# A minibinder on the surface of a DNA repair methyltransferase

Let's begin with the surface that the binder covered. At one side lay an exposed strand near the target's C-terminus, in the middle a loop beside a short, charged helix, and at the other side a second helix and an extended stretch of chain. The target was methylated-DNA--protein-cysteine methyltransferase from Pseudomonadota.

Target sequence: MNQGYWDRFETALGTVSVAVDDRGRVTRVSFGVTTAAGGRAAQRCRPVCDQLREYFAGTRTSFDLVLDPSGTPFQQRVWRALADIPYGTVCGYGDLARRIGNSGAARAVGQANGANPLPIIIPCHRVIAANGSIGGYSSGLRIKRQLLALERIELAA

The binder, of 66 residues, started as: MIRRRFDTEAEARATVREFGFRDVRFTRDGPIPVVEFDLDDARRGFPDPPEPLARRLRARRRLFRR

Modelled complex:
Amino acid sequence: MNQGYWDRFETALGTVSVAVDDRGRVTRVSFGVTTAAGGRAAQRCRPVCDQLREYFAGTRTSFDLVLDPSGTPFQQRVWRALADIPYGTVCGYGDLARRIGNSGAARAVGQANGANPLPIIIPCHRVIAANGSIGGYSSGLRIKRQLLALERIELAA
Amino acid sequence: MIRRRFDTEAEARATVREFGFRDVRFTRDGPIPVVEFDLDDARRGFPDPPEPLARRLRARRRLFRR
């Protein structure tokens, strides 16, 4: 088992923590302070932290990083489909289910979306309910609204 | 209804063309250009891929491992 290395930085949305493995693959992004057993390692985390800082500054709309999120095959299919949702738009849970070839799986897709270990980079905040309402978010709806607002998106109440 | 703000009306119209949105409303919040659209429009700007999703994601290796 590879040891994880971590770093953190401050954003307008609060502290963001990241973790990478020994090959530099991104394994975790979280809101708040979260550490990894390999220790704090700014140099190892710099590529992911720099790109996230650019995103929060509004100058980056897509990421160029190697990712290794742990999950079931179904979760990974959902997360790969999420990664294709463009900056500045949104996708419905049912639309995402259809894209992965299982139109009846919107609830399961929502669960996999909530289990996303790499928020922001894998844009789970860009998925909303079929009626246009915000839906859920594992880090809370305040953060989801703030991420959408950063991308200049507002949903009707 | 989904609203997206833009810096200029030209940017808003270019984005609508790029995404292939139809039946959208161009409006304003004071001086700020806004496009109002729904999930049907968002679908048109993000169509289903013609080939299996796994094959497409394999070509984007730096996002996920293979």

Every complex here was a computed model, and every outcome a prediction drawn from those models, with nothing measured.

At the start, the binder's first strand made backbone hydrogen bonds with target Arg152, Glu154 and Ala156. Its second helix crossed the middle of the site, and its tail laid Phe64 against target Trp79 and Arg80. Each mutant was made from, and compared with, the best design so far, which I'll call the parent.

## The second helix and the neighbouring strands

Leu39Met, in the binder's second helix, came out ahead in the prediction and became the parent. Leucine had rested against target Cys91, Gly92, Ile128 and Ala130, of which methionine kept only Ile128. Elsewhere, binder Arg62 and Leu63 gained contacts while the first strand lost some packing. The flexible methionine may have let the binder settle differently, but its own contacts did not explain the gain.

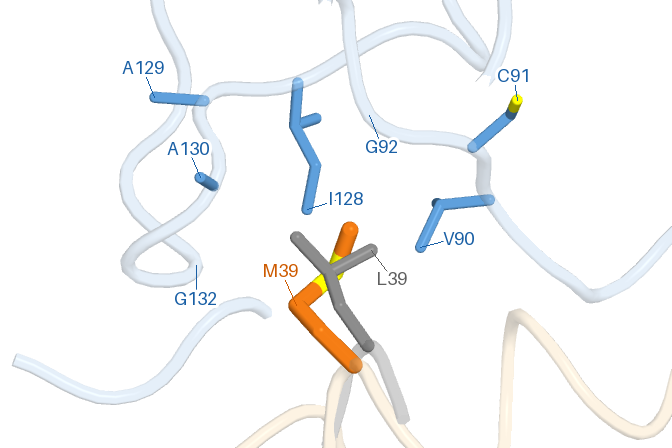
Leu39Met, with the old side chain gray, the new one orange and target residues, including Cys91, Ile128 and Ala130, blue. Here and below, any dashes link polar atoms that lie close in one sampled model; the text follows the consensus of the predictions, so the two can differ.

Together, Phe6Lys, Phe37Trp and Pro49Arg came out far behind in the prediction. In the parent, the two strand phenylalanines had only grazed the target, Phe6 at Arg152 and Phe37 at Gly88 and Thr89, while the loop residue Pro49 leaned on target Arg99. The mutant could not be placed reliably, and no single mutation could be blamed.

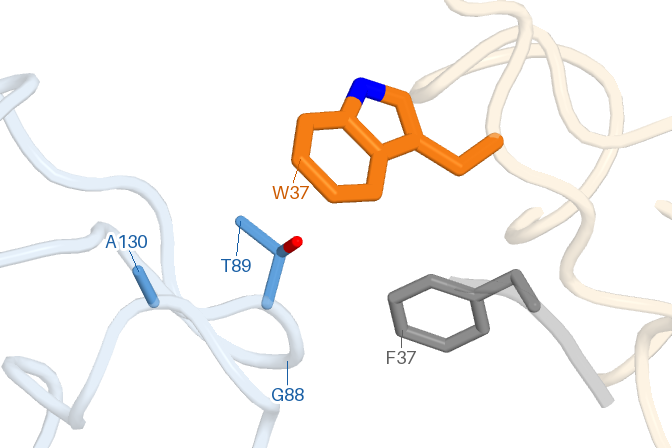
Phe37Trp, laid onto the parent's pose, near target Gly88, Thr89 and Ala130.

With Arg5Lys, in the first strand, the prediction was about level, and the parent stayed. Lysine preserved the backbone hydrogen bond to target Arg152 and formed a salt bridge with Glu154, while binder Leu63 lost its packing on target Arg25 and Asp68. Either long, positive side chain apparently served here.

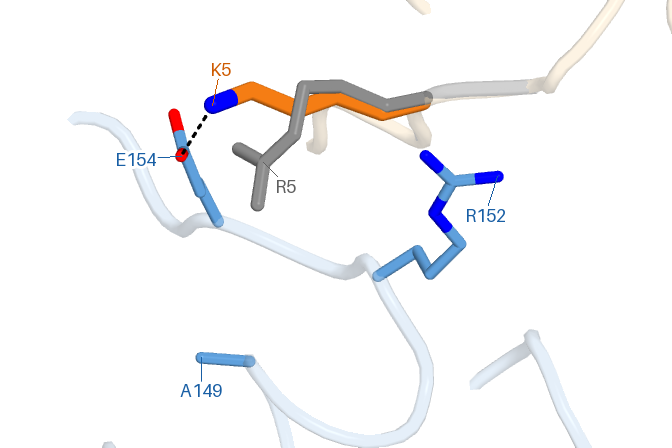
Arg5Lys beside target Arg152 and Glu154.

Met39Arg fell far behind in the prediction. Methionine had touched target Ile128, whereas arginine left the binder without a dependable pose. A plausible reading was that this largely nonpolar patch accepted leucine or methionine but could not compensate for taking a charged group out of water.

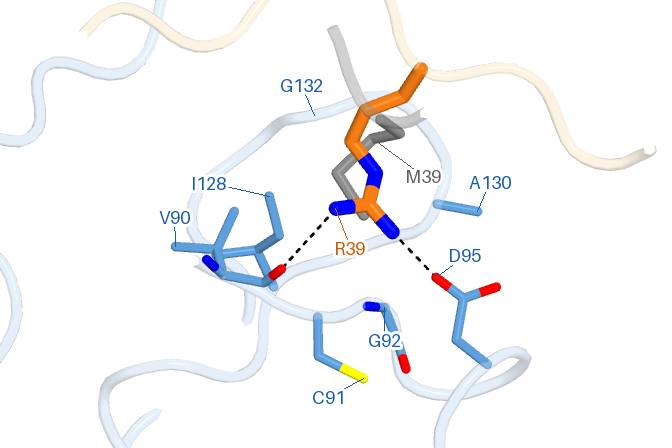
Met39Arg among target Val90, Cys91, Asp95 and Ile128.

At the end of the same helix, Pro47Leu came out far ahead in the prediction and was carried forward. Proline had offered a backbone hydrogen bond to target Arg99; leucine instead lay against Asp95, Arg98 and Arg99. The pose shifted, bringing binder Met39 onto target Cys91 and binder Phe46 onto target Asp95 and Leu96, though the losses included binder Asp48's salt bridge to target Arg98.

Why might leucine suit such a charged patch? Arginine has a hydrocarbon stem that can support nonpolar packing. Removing proline may also have relaxed the helix end, and this mutant could not separate the two effects.

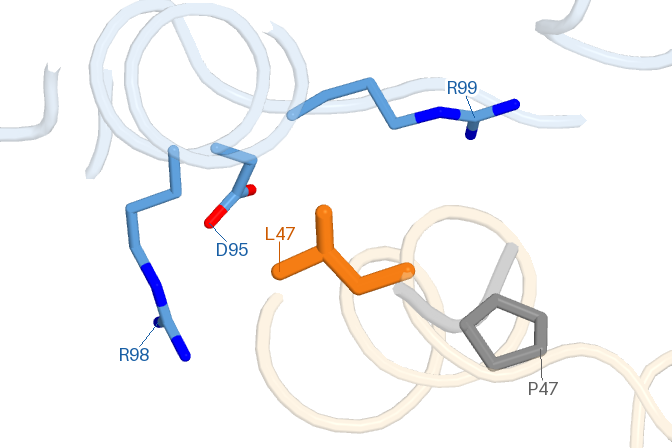
Pro47Leu with target Asp95, Arg98 and Arg99.

## The flanks of the interface

Arg62Lys, in the third helix, left the prediction essentially unchanged and was not kept. Arginine had only brushed target Leu65 and Val66, and lysine found no lasting partner. Binder Arg61 gained a salt bridge to target Asp84 but also approached the positive Arg99, while binder Phe64 lost touch with target Trp79.

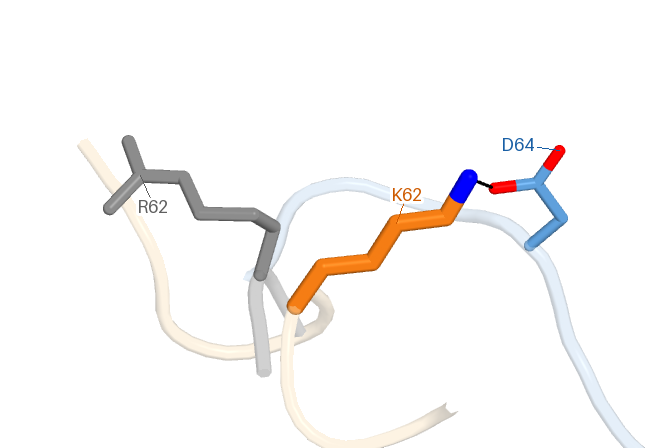
Arg62Lys near target Asp64.

On the opposite flank, Arg3Asn came out behind in the prediction. Asparagine maintained the backbone hydrogen bond with target Glu154 but lost arginine's salt bridge to it, and binder Arg5 and Phe64 also gave up some packing. This suggested that the charge pair added something beyond the strand pairing itself.

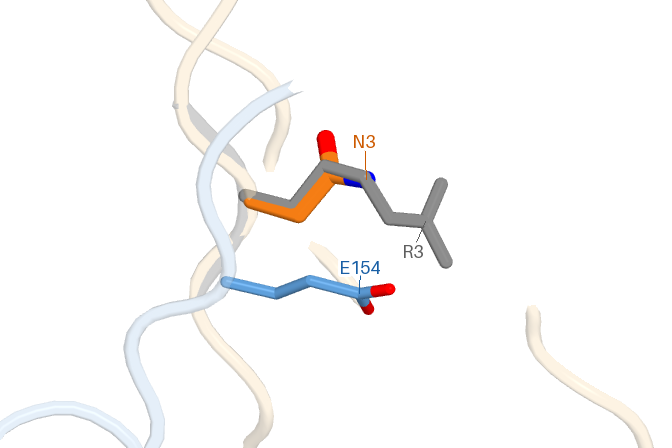
Arg3Asn opposite target Glu154.

A mutant combining Arg43His, Leu47Arg and Phe64Met landed far behind in the prediction, with no trustworthy pose. Binder Arg43 had formed a salt bridge with target Asp95, Leu47 had lain along target Arg98 and Arg99, and Phe64 had nestled among target Leu67, Pro69, Trp79, Arg80, Ala83 and Ile122. A lost charge pair, new repulsion between arginines and a missing aromatic ring were all possible causes.

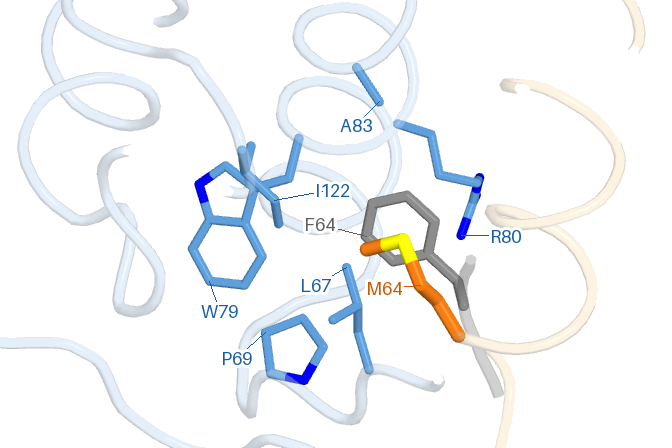
Phe64Met amid target Leu67, Pro69, Trp79, Arg80, Ala83 and Ile122.

## The target's central loop and its surroundings

Phe37Ile, in the binder's third strand, came out far behind in the prediction. The ring had made only glancing contact with target Gly88 and Thr89, and isoleucine made none that held. But notice the second helix: Met39, Ala42 and Leu47 lost their packing on target Cys91, Val90 and Arg99, respectively. Phe37 probably worked from within the binder, holding that helix in position.

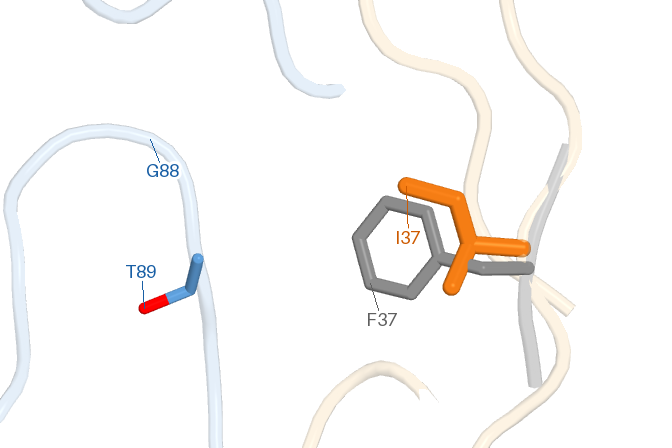
Phe37Ile next to target Gly88 and Thr89.

The prediction put the combination of Met39Ile, Ala42Lys and Leu57His far behind. Binder Met39 had by now been touching target Cys91, Ile128 and Gly132, Ala42 had sat on target Val90, and Leu57 had just reached target Asp84. No convincing complex emerged. Lysine may have been too large for alanine's place, or branched isoleucine a poor fit, but no mutation was tested alone.

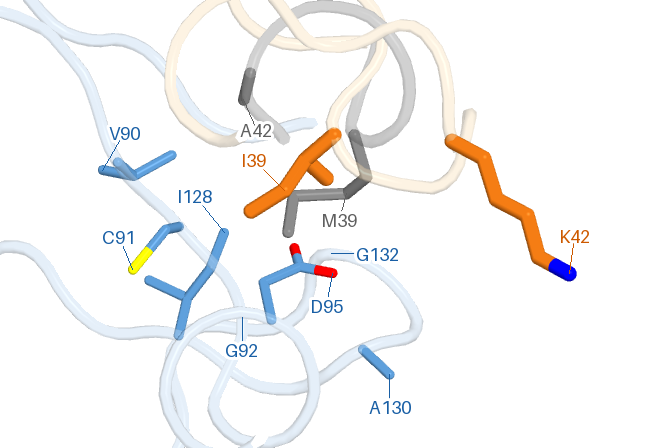
Met39Ile and Ala42Lys with target Val90, Cys91, Ile128 and Gly132.

Phe46Gln, in the second helix, dropped far behind in the prediction. Phenylalanine had spanned target Asp84, Ile85, Cys91, Asp95, Leu96 and Arg99, with a backbone hydrogen bond to Arg99 as well. With glutamine, the binder's placement became uncertain. A smaller, polar side chain presumably could not replace the broad nonpolar face of the ring.

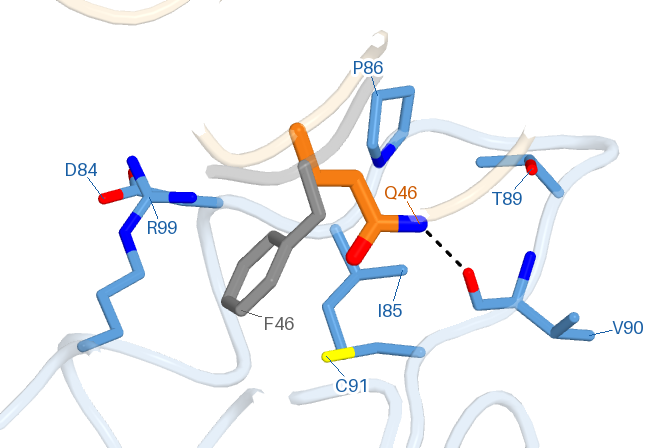
Phe46Gln among target Asp84, Ile85, Cys91 and Arg99.

In a binder loop, Phe21Trp came out roughly even in the prediction, so the parent was retained. Phenylalanine had skimmed target Thr89, and tryptophan skimmed Gly88 too. Contacts appeared elsewhere, including binder Leu53 on target Pro86, without a clear benefit. There seemed to be room for the larger ring, but little for it to do.

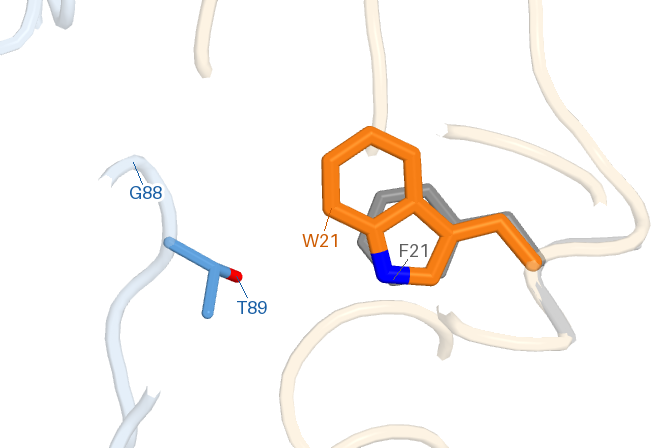
Phe21Trp close to target Gly88 and Thr89.

## The binder's sheet, third helix and tail

Arg3Trp finished far behind in the prediction. Where arginine had held target Glu154 through both backbone and side chain, tryptophan gave no reliable pose. Like asparagine, it removed the charge; the larger setback hinted that its bulk also disturbed the strand pairing.

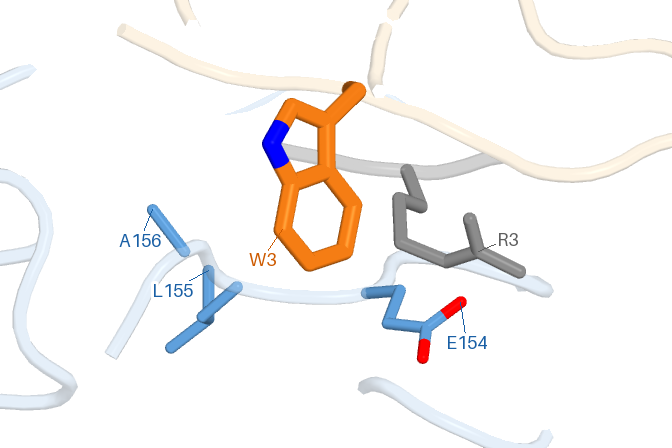
Arg3Trp alongside target Glu154, Leu155 and Ala156.

Phe6Tyr, Leu63Gln and Arg65Ala together came out ahead in the prediction, and all three passed into the new parent. Tyrosine, like phenylalanine, hardly touched target Arg152. Binder Gln63 kept leucine's packing and backbone pairing with target Leu67 and added a hydrogen bond to the backbone of target Phe63. Binder Ala65 retained its backbone bond to target Leu67 and its contact with Arg25, and now also met Asp68.

Further off, binder Phe19 and Leu53 gained packing on the central loop, binder Arg4 moved its hydrogen bond from target Gly88 to Glu151, and binder Leu47 left target Asp95. Glutamine's new bond may have helped, as may removing a positive charge beside target Arg25, but the credit belonged to the set.

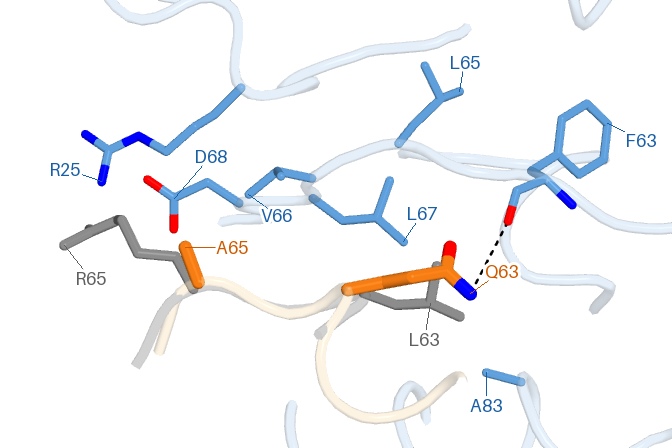
Leu63Gln and Arg65Ala with target Arg25, Phe63, Leu67 and Asp68.

Leu53Pro put the binder far behind in the prediction. Leucine had rested on target Pro86, while proline made no stable contact. Binder Arg5 and Phe19 also lost packing, although Leu47 regained target Asp95. Proline lacks a backbone amide hydrogen, so it may have distorted the third helix besides removing a nonpolar contact.

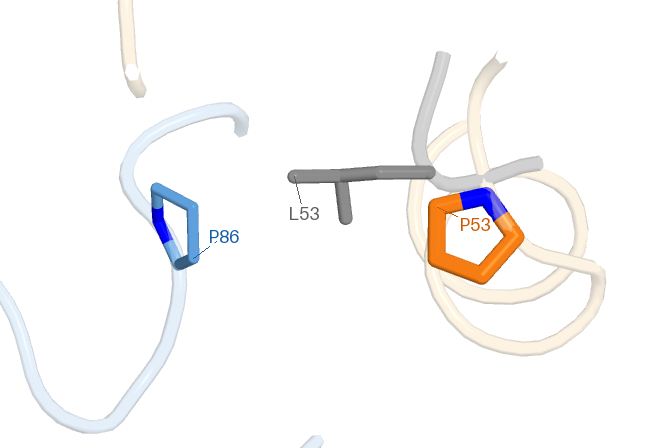
Leu53Pro beside target Pro86.

Back in the first strand, Tyr6Arg came out far behind in the prediction. Tyrosine had scarcely met target Arg152, so lost contact did not explain why the mutant had no settled pose. An aromatic ring may have been needed for the binder's own fold, or the new charge may have repelled that target arginine.

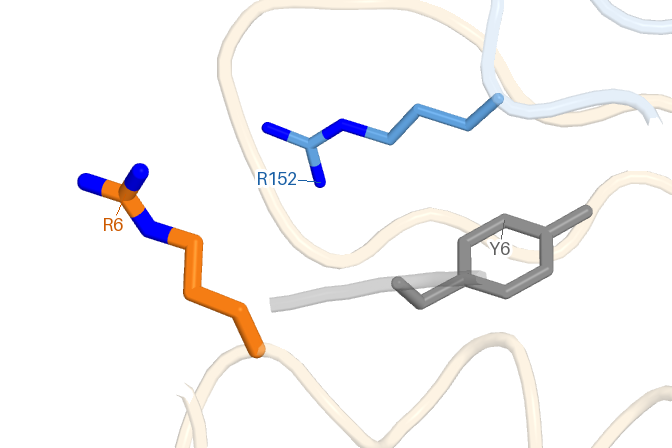
Tyr6Arg, superimposed on the parent's pose, near target Arg152.

The mutant carrying Phe37Gln, Leu57Ser and Ala65Phe trailed far behind in the prediction and could not be positioned with confidence. In the parent, Phe37 had bordered target Gly88 and Thr89, Leu57 had leaned on target Asp84, and Ala65 had fitted against target Arg25 and Asp68. The earlier isoleucine result made losing Phe37 a reasonable suspect, without clearing the other mutations.

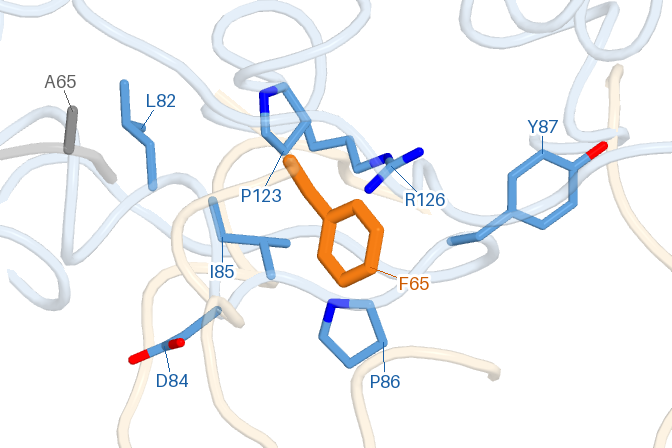
Ala65Phe, laid onto the parent's pose, with target residues including Asp84, Pro86, Tyr87 and Arg126.

With Tyr6Gln, Phe37Ala and Ala42Glu, the binder came out far behind in the prediction, and its pose was unresolved. Two rings with little direct target contact were gone, and a charged side chain replaced the alanine that had sat on target Val90. Weakened internal packing, a poor fit against valine, or both could have been responsible.

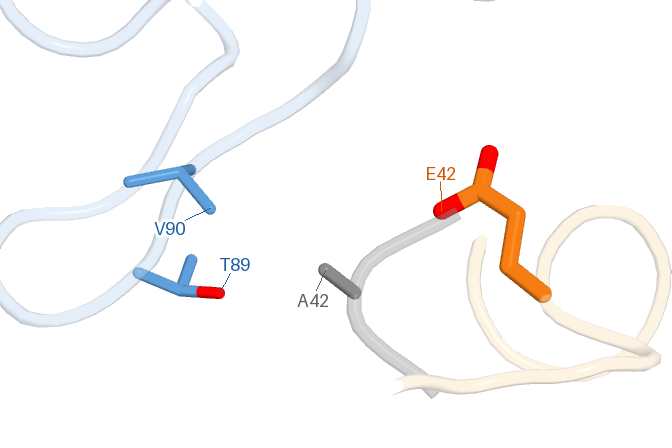
Ala42Glu, overlaid on the parent's pose, by target Thr89 and Val90.

## The interface as a whole

The best design carried Phe6Tyr, Leu39Met, Pro47Leu, Leu63Gln and Arg65Ala. It came out far ahead of the starting design in the prediction, with a confidently modelled interface.

Final sequence: MIRRRYDTEAEARATVREFGFRDVRFTRDGPIPVVEFDMDDARRGFLDPPEPLARRLRARRRQFAR

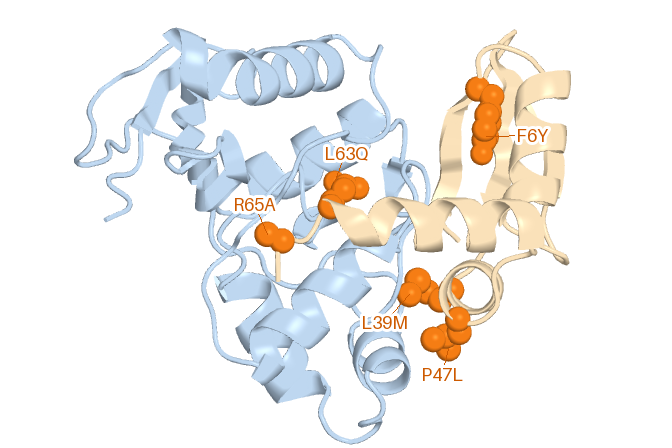
The final complex, with the target pale blue, the binder pale orange and side chains that differ from the start as orange spheres.

So what did this target want from a binder? In the middle, the predictions favored a nonpolar helix face: methionine at binder position 39 against target Cys91 and Ile128, phenylalanine at 46 against Ile85 and Leu96, and leucine at 47 along Arg98 and Arg99. On one flank, they favored strand pairing reinforced by binder Arg3 opposite target Glu154. On the other, the favored design paired its backbone with target Leu67, using binder Gln63 and Ala65 on either side of a well-packed Phe64. Those three side chains, like the small Ala42 against target Val90, were only ever changed in combinations.

The predictions also favored keeping the binder's apparent supports: an aromatic ring at 6, phenylalanine at 37 and leucine at 53. The changes to avoid were arginine at 6 or 39, glutamine at 46, proline at 53, losing the positive side chain at 3, and replacing Phe37, however little of the target it touched.